# Binding the strand edge and helices of HypA

An exposed β-strand edge offers backbone hydrogen bonds that water already satisfies. A binder must replace that water while fitting the nonpolar and charged side chains nearby. This is the problem posed by hydrogenase maturation factor HypA from unclassified Theionarchaea, paired here with a 67-residue minibinder.

The target, possibly one domain of the protein: MHELSMAMSVLDIILEKAKEENATKIHEITIEIGELLFLNPEQFQFCMELVIENTIAVGAQITITITPSKLQCKSCGKEFHWKSSPNDYIVFPVLQCECGCKDLKIVEGRELNIVSIRIEKPD

The starting binder: MRRIKIEEYESEGITIRPIEIEDEGGGLATIYIPARLTERAFERPLTPSQRRILERVRRRHPRFFLQ

Here is the predicted structure of the unmutated complex.
């Protein structure tokens, strides 16, 4: 139900912005999901389809992309991406900066971004 | 294209920057919403409108909650 709660929060924002523009229909919804949220994009799309029922967004095309992470070393300031390994690899990646510091700041990848909606307005 | 001032939210975990609207003609427009939601935004109590949505989903899609 984590994804359903997230979908309800996304819906509230898109409906508010569509209402401010007097939209009669929402045709498209574009969302970016940070990879460090570890959300299943197919499950999230299903949740979006459920929450948009009986709204002006019903039937909208929902586009979801996964965005890469960005980590920053708190010691030397270098930025790098989290690299996820396929599940069939045995090697455990060491999560640290090349300088040896393990104190990392998550700059990007732990957020959901609402990018855009495409609306229909009254003639 | 116009910029619309965004109301500030008191809730943690949501940042909305000024939106941009691209009028495409023919009654169509694209609203670019740079809204960033962190995990804290999803841990808040449900609003009344969200509770109505949840109850509708439970009523219309009961199998979703059995798994």
């Amino acid at each position: 139900m984590h994804e359903l709660s997230m979908a309800m929060s996304v819906l509230d924002i898109i409906l508010e912005k569509a209402k401010e523009e007097n939209a009669t229909k929402i045709h498209e919804i574009t969302i970016e999901i940070g990879e460090l949220l570890f959300l299943n994009p197919e499950q999230f799309q299903f949740c979006m389809e459920l929450v948009i029922e009986n709204t002006i967004a019903v039937g909208a095309q929902i586009t979801i992309t996964i965005t890469p992470s960005k980590l920053q070393c708190k010691s030397c300031g270098k930025e790098f991406h989290w690299k996820s390994s396929p599940n069939d690899y045995i090697v455990f990646p060491v999560l640290q900066c090349e300088c040896g510091c393990k104190d990392l700041k998550i700059v990007e990848g732990r957020e959901l971004n609402i990018v855009s909606i495409r609306i229909e307005k009254p003639d | 294209m116009r910029r619309i001032k965004i109301e500030e939210y008191e809730s943690e975990g949501i940042t909305i920057r000024p939106i941009e609207i691209e009028d495409e003609g023919g009654g169509l427009a694209t609203i670019y919403i740079p809204a960033r939601l962190t995990e804290r935004a999803f841990e808040r109590p449900l609003t009344p409108s969200q509770r109505r949505i949840l109850e509708r989903v439970r009523r219309r899609h009961p199998r979703f909650f059995l798994q």

Every structure and binding outcome here is predicted, and none is measured.

At the start, binder residues 27 to 37 run along the target's strand from L112 to K121. The binder's second helix and following loop lie against target helices bearing L4, M8 and L50. Each candidate adds substitutions to the baseline, the best design so far, and they carry forward only if it becomes the new baseline.

## The paired strands and their flanks

The first candidate combines I33→V and E39→F, and computed binding goes down. Valine keeps the backbone bond to target V115 and the packing against K17, but, one carbon shorter, loses target I117. Phenylalanine gives up a salt bridge to target R110 for glancing contacts. Either loss could be responsible.

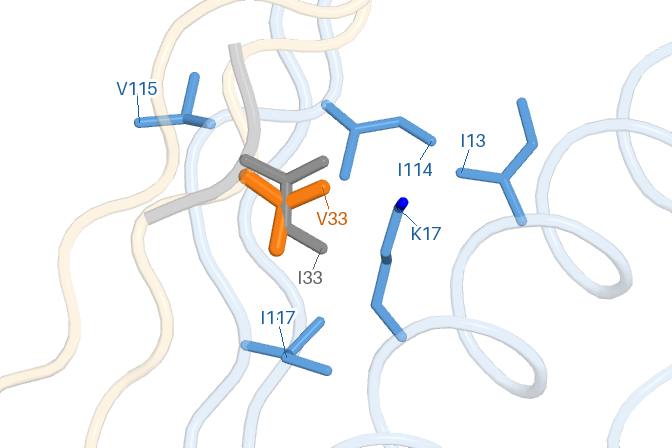
I33→V near target K17, V115 and I117, with the old side chain gray, the new one orange and target residues blue. Here and below, any dashes link polar atoms that lie close in one sampled model; some don't hold up in repeat predictions, and the text doesn't count them.

With L28→K, I31→R and A35→L, the predicted effect is strongly negative. No reliable complex emerges, so only the old contacts offer clues. Binder I31 packs against target E21, I117 and I119, a largely nonpolar spot where arginine is plausibly costly, though the other substitutions may contribute.

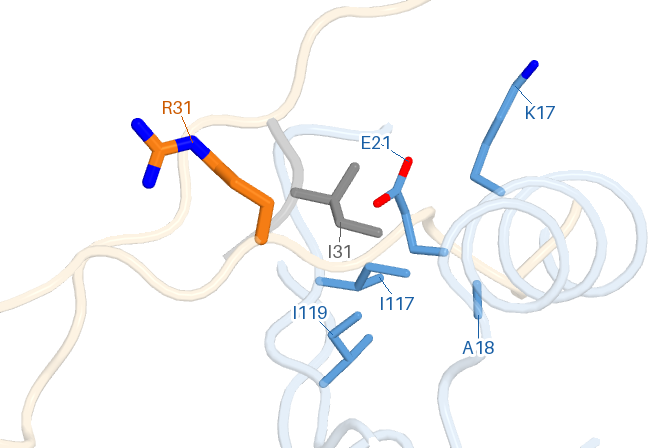
I31→R laid onto the earlier pose, among target E21, I117 and I119.

Together, E8→I, Y32→P, E39→R and Q50→M are predicted to impair binding, and the binder's placement becomes uncertain. Proline removes a backbone NH within the pairing strand, and methionine cannot reproduce glutamine's hydrogen bond to target D12. Both are reasonable suspects.

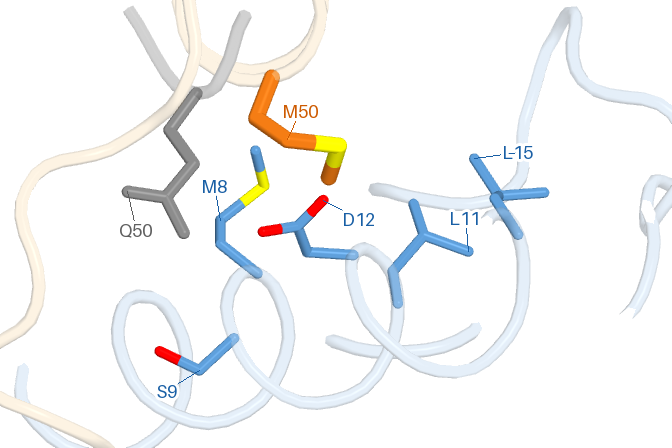
Q50→M near target M8 and D12.

I21→Y with E24→D leaves computed binding about level. Tyrosine trades packing against target E21 for packing and a hydrogen bond with K121. Aspartate still pairs with target R118, so that salt bridge appears to tolerate a shorter acid.

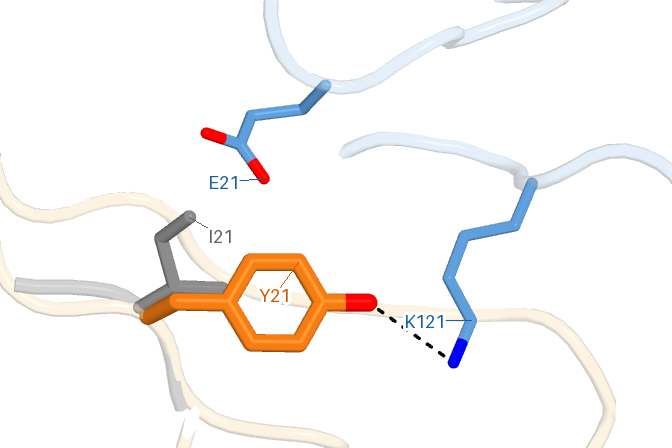
I21→Y with target E21 and K121.

Next come M1→Q and G25→P, and the modelled interface improves, making this the baseline. Neither position holds a target contact before or after, but binder D23 gains a salt bridge to target K121. Replacing a flexible glycine with proline may steady that neighbouring stretch, although the two substitutions are not tested apart.

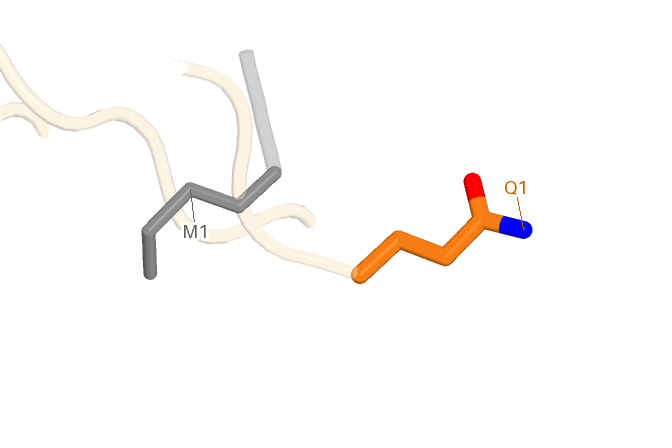
M1→Q, with the old binder laid onto the new pose and no target residue close enough to draw.

A candidate carrying E7→L, A29→N, I31→F and R56→W is expected to be a much weaker binder, and cannot be placed with confidence. It removes the charges that pair with target K17 and E53. It also enlarges both side chains resting on target I119, which could crowd the paired strands.

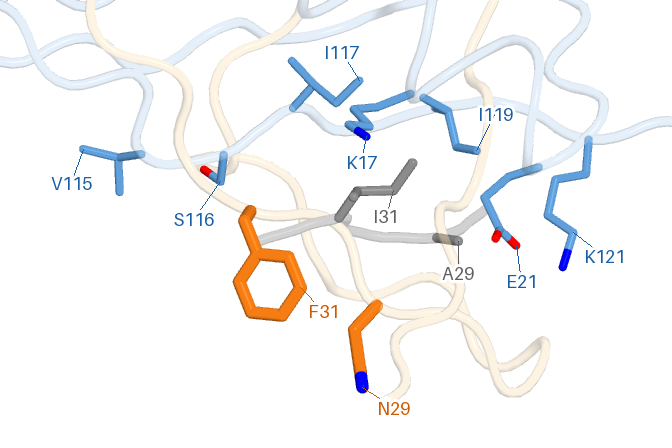
I31→F and A29→N laid onto the earlier pose, near target I117, I119 and K121.

For I16→V, P34→R, E39→R and P62→G, the predicted effect is neutral. Binder R34 makes backbone bonds to target I114 and V115, which proline only grazes. Meanwhile position 16 loosens against target K17 and position 39 loses its bridge to target R110. Gains may offset losses, but that bridge does not look indispensable.

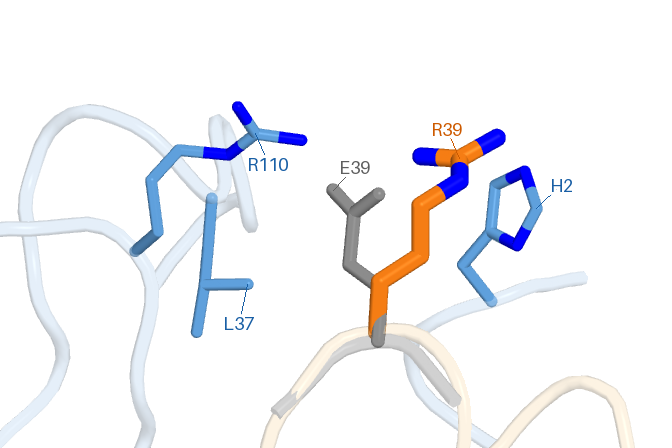
E39→R near target H2, L37 and R110.

Computed binding goes down sharply with E7→K and I31→N, leaving no trustworthy pose. Lysine reverses the charge that pairs with target K17, and asparagine puts a polar amide where isoleucine covers target I117 and I119. Charged, aromatic and polar replacements of binder I31 have now all accompanied large drops, suggesting a need for its aliphatic shape.

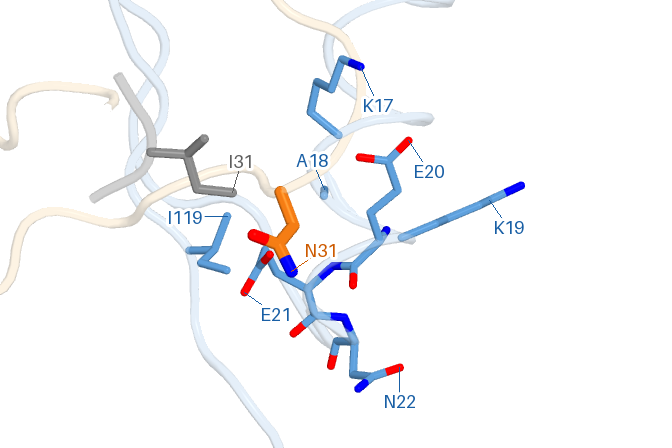
I31→N laid onto the earlier pose, near target K17, E21 and I119.

## Around target I119, E120 and K121

The modelled interface deteriorates with K5→Y, A29→V and H61→N. Valine retains the backbone bond and packing with target I119 and also reaches K121. However, position 5 loses salt bridges to target E20 and E21, position 61 loses its hydrogen bond to target E53, and binder D23 parts from target K121. The polar losses may outweigh the added packing.

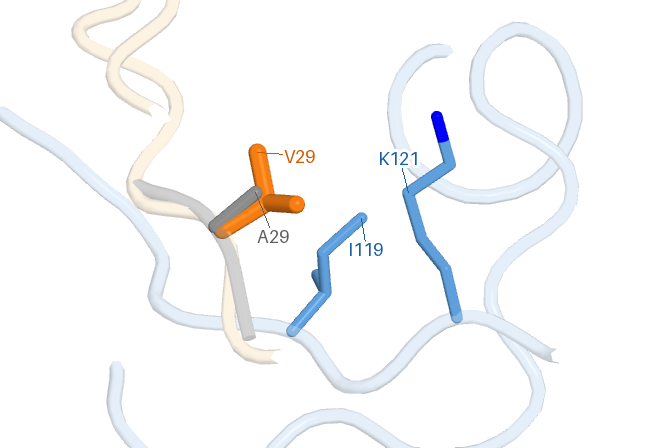
A29→V beside target I119 and K121.

The combination D23→P, A29→S, I33→V and E39→R has a negative predicted effect. Serine preserves alanine's contacts, but the salt bridges to target K121 and R110 disappear, and V33 lets go of target I114 and I117. Since E39→R also appears in a neutral candidate, suspicion falls more on positions 23 and 33.

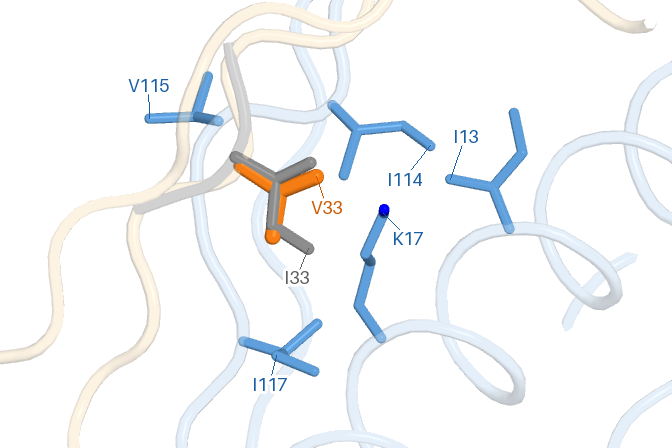
I33→V with target K17, I114 and I117.

When A29→L, A41→T, I53→S and R60→M are introduced, computed binding goes down. Serine gives up packing against target M8 and V51, methionine loses the bridge to target E53, and threonine adds little. Like valine, leucine at 29 reaches target K121 while binder D23 loses it, hinting that extra bulk disturbs that pair.

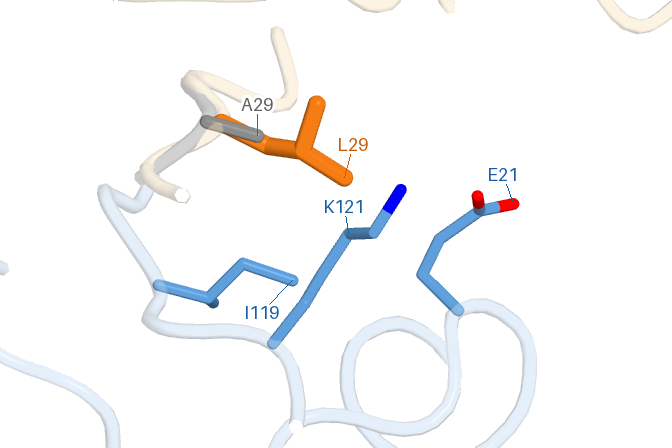
A29→L near target E21, I119 and K121.

L28→Q, L46→V and V57→F are predicted to impair binding severely. The original side chains rest on target E120, M8 and L50, respectively. Phenylalanine may be too large between the helices, but without a dependable model of the complex this remains a guess.

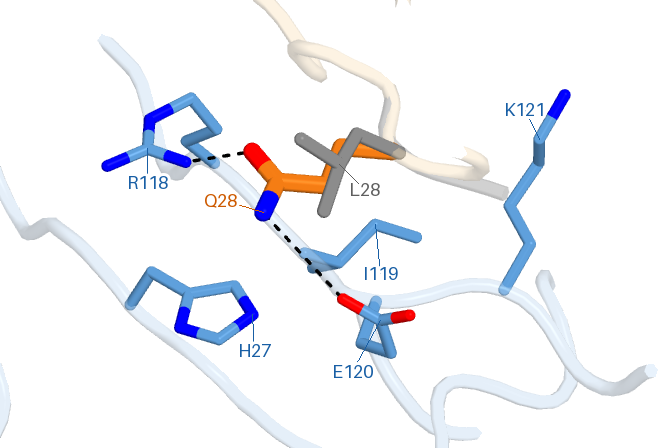
L28→Q near target H27, R118 and E120.

With K5→R, L28→R, Y32→H and P34→H, computed binding goes up, and all four enter the baseline. Where leucine simply lies against target E120, R28 forms a salt bridge and also hydrogen-bonds to target H27, despite the like charge of target R118 nearby. Binder H34 adds backbone bonds to target I114 and V115, consistent with restoring the NH that proline lacks. Position 5 keeps only its bridge to target E21, and position 32 loosens against target S116. The gains seem to lie at 28 and 34, though neither is isolated.

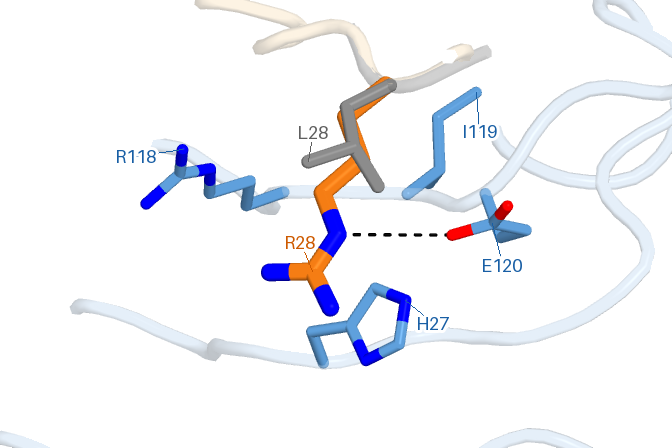
L28→R among target H27, R118, I119 and E120.

## The helical face and the adjoining strand

The candidate with L37→F, V57→M, H61→E and F64→Q is expected to be a weaker binder. Its F37 and M57 both touch more of the target than their predecessors. But Q64 retains only target F46 from a patch that includes M1, L4, C47 and L50, and binder E61 loses target L50 and E53. Extra packing elsewhere apparently cannot pay for uncovering this nonpolar surface.

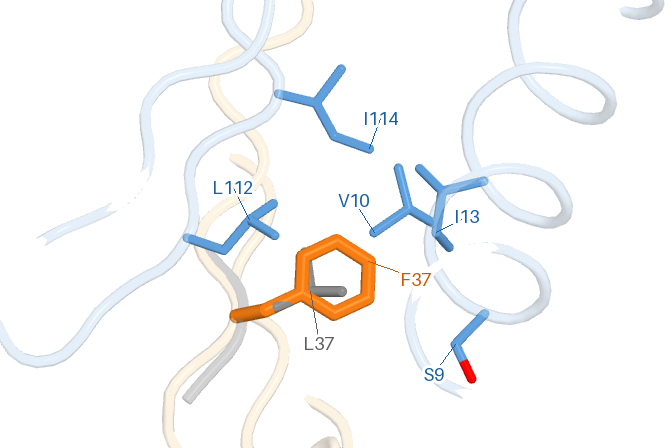
Binder L37→F against target S9, V10, I13, L112 and I114.

E8→I and E12→D make no appreciable difference to computed binding. Neither original loop residue engages the target steadily, and the new isoleucine only brushes target K17. Binder R3 and R5 lose their bridges to target E21, which suggests that these pairs contribute modestly.

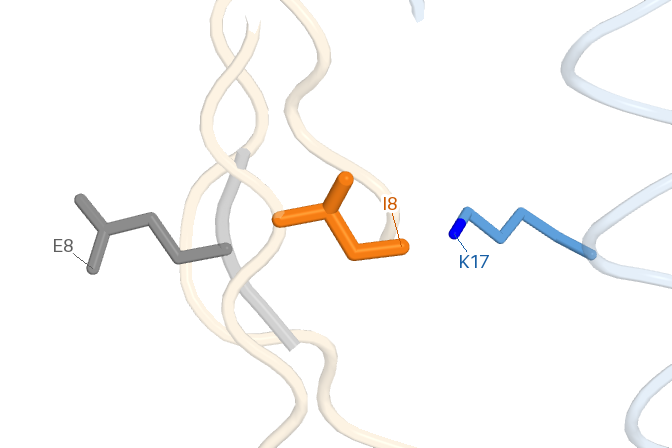
E8→I near target K17.

Under A35→L, L37→H, E39→W and R56→Q, the modelled interface deteriorates badly, with no convincing bound arrangement. In the baseline, A35 and L37 both pack against target I114, and R56 holds target E53 and the nearby backbone. Bulk at 35, polarity at 37 and lost charge at 56 could each do harm.

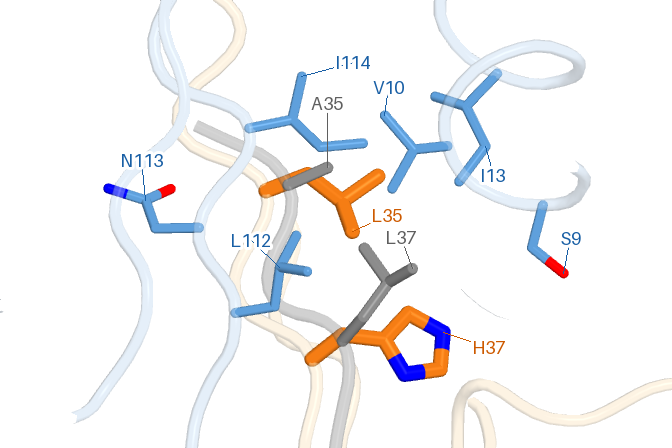
Binder L37→H and A35→L near target I13, L112 and I114.

The predicted effect of R28→V, T30→G and Q50→V is strongly negative. Position 28 abandons target H27 and E120 for packing against R118, while position 50 still touches target M8 and D12 but loses its hydrogen bond. Binder T30 has little target contact to lose, but glycine there may loosen the pairing strand itself.

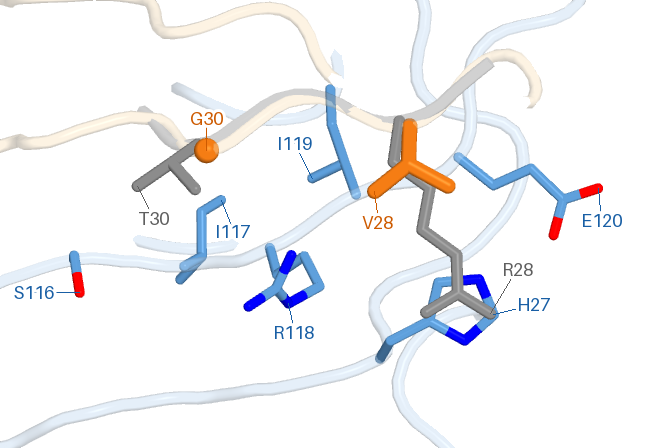
R28→V and T30→G alongside target H27, R118 and E120.

## The binder's outer loops and the charged rim

I6→P, E8→I and S11→G are predicted to improve binding, and this candidate becomes the baseline. None of these positions contacts the target steadily, before or after. Binder E7 no longer sits close to the like-charged target E20, but otherwise the contacts do not explain the gain. An effect on the binder's own conformation is possible.

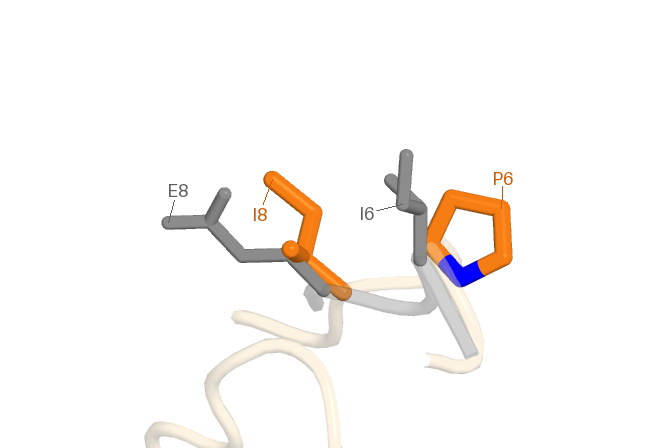
I6→P and E8→I, with no target residue near enough to show.

Computed binding holds steady with D23→E, R28→L and H34→R. Glutamate keeps the bridge to target K121, and arginine keeps the backbone bonds to target I114 and V115. Leucine returns to simple packing against target E120, so the salt bridge from position 28 appears optional.

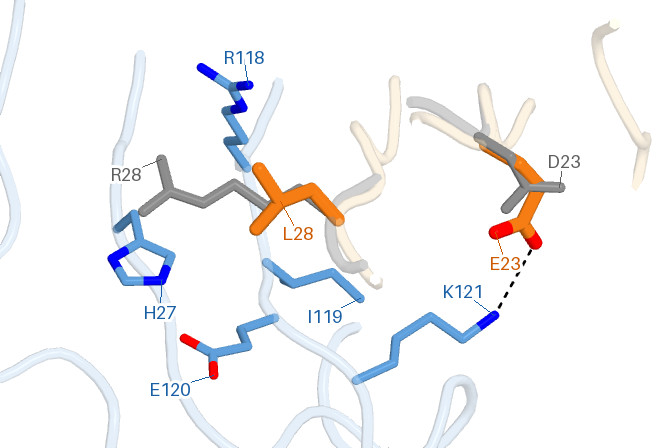
R28→L and D23→E near target H27, E120 and K121.

## What HypA asks of a binder

The best design overall carries M1→Q, K5→R, I6→P, E8→I, S11→G, G25→P, L28→R, Y32→H and P34→H. Its interface is modelled with confidence, and it is expected to be a much stronger binder than the starting design.

Its sequence: QRRIRPEIYEGEGITIRPIEIEDEPGGRATIHIHARLTERAFERPLTPSQRRILERVRRRHPRFFLQ

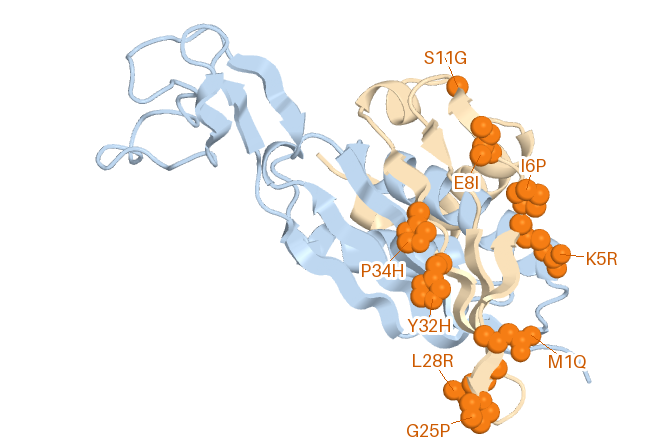
The final complex, with the target pale blue, the binder pale orange and side chains that differ from the start as orange spheres.

The predictions favor an intact binder strand paired with target L112 to K121, with small alanines at binder positions 29 and 35, isoleucines at 31 and 33, and a nonpolar residue such as leucine at 37. Histidine and arginine both allow backbone pairing at 34, and either arginine or leucine serves at 28.

Against the target's helices, they favor nonpolar side chains at binder I53, V57 and F64, covering target M8, V51, L50 and L4. Polar partners border this packing: binder Q50 for target D12, and binder R56, R60 and H61 for target E53. At the end of the target's strand, K121 suits an acid at binder position 23.

The predictions discourage charge, polarity or aromatic bulk at binder position 31, shortening 33, enlarging 29 or 35, placing glycine at 30 or proline at 32, and making 53 or 64 polar. Because substitutions always come in groups, each preference is an inference. Every candidate with a predicted gain leaves the central nonpolar contacts in place and changes the residues around them.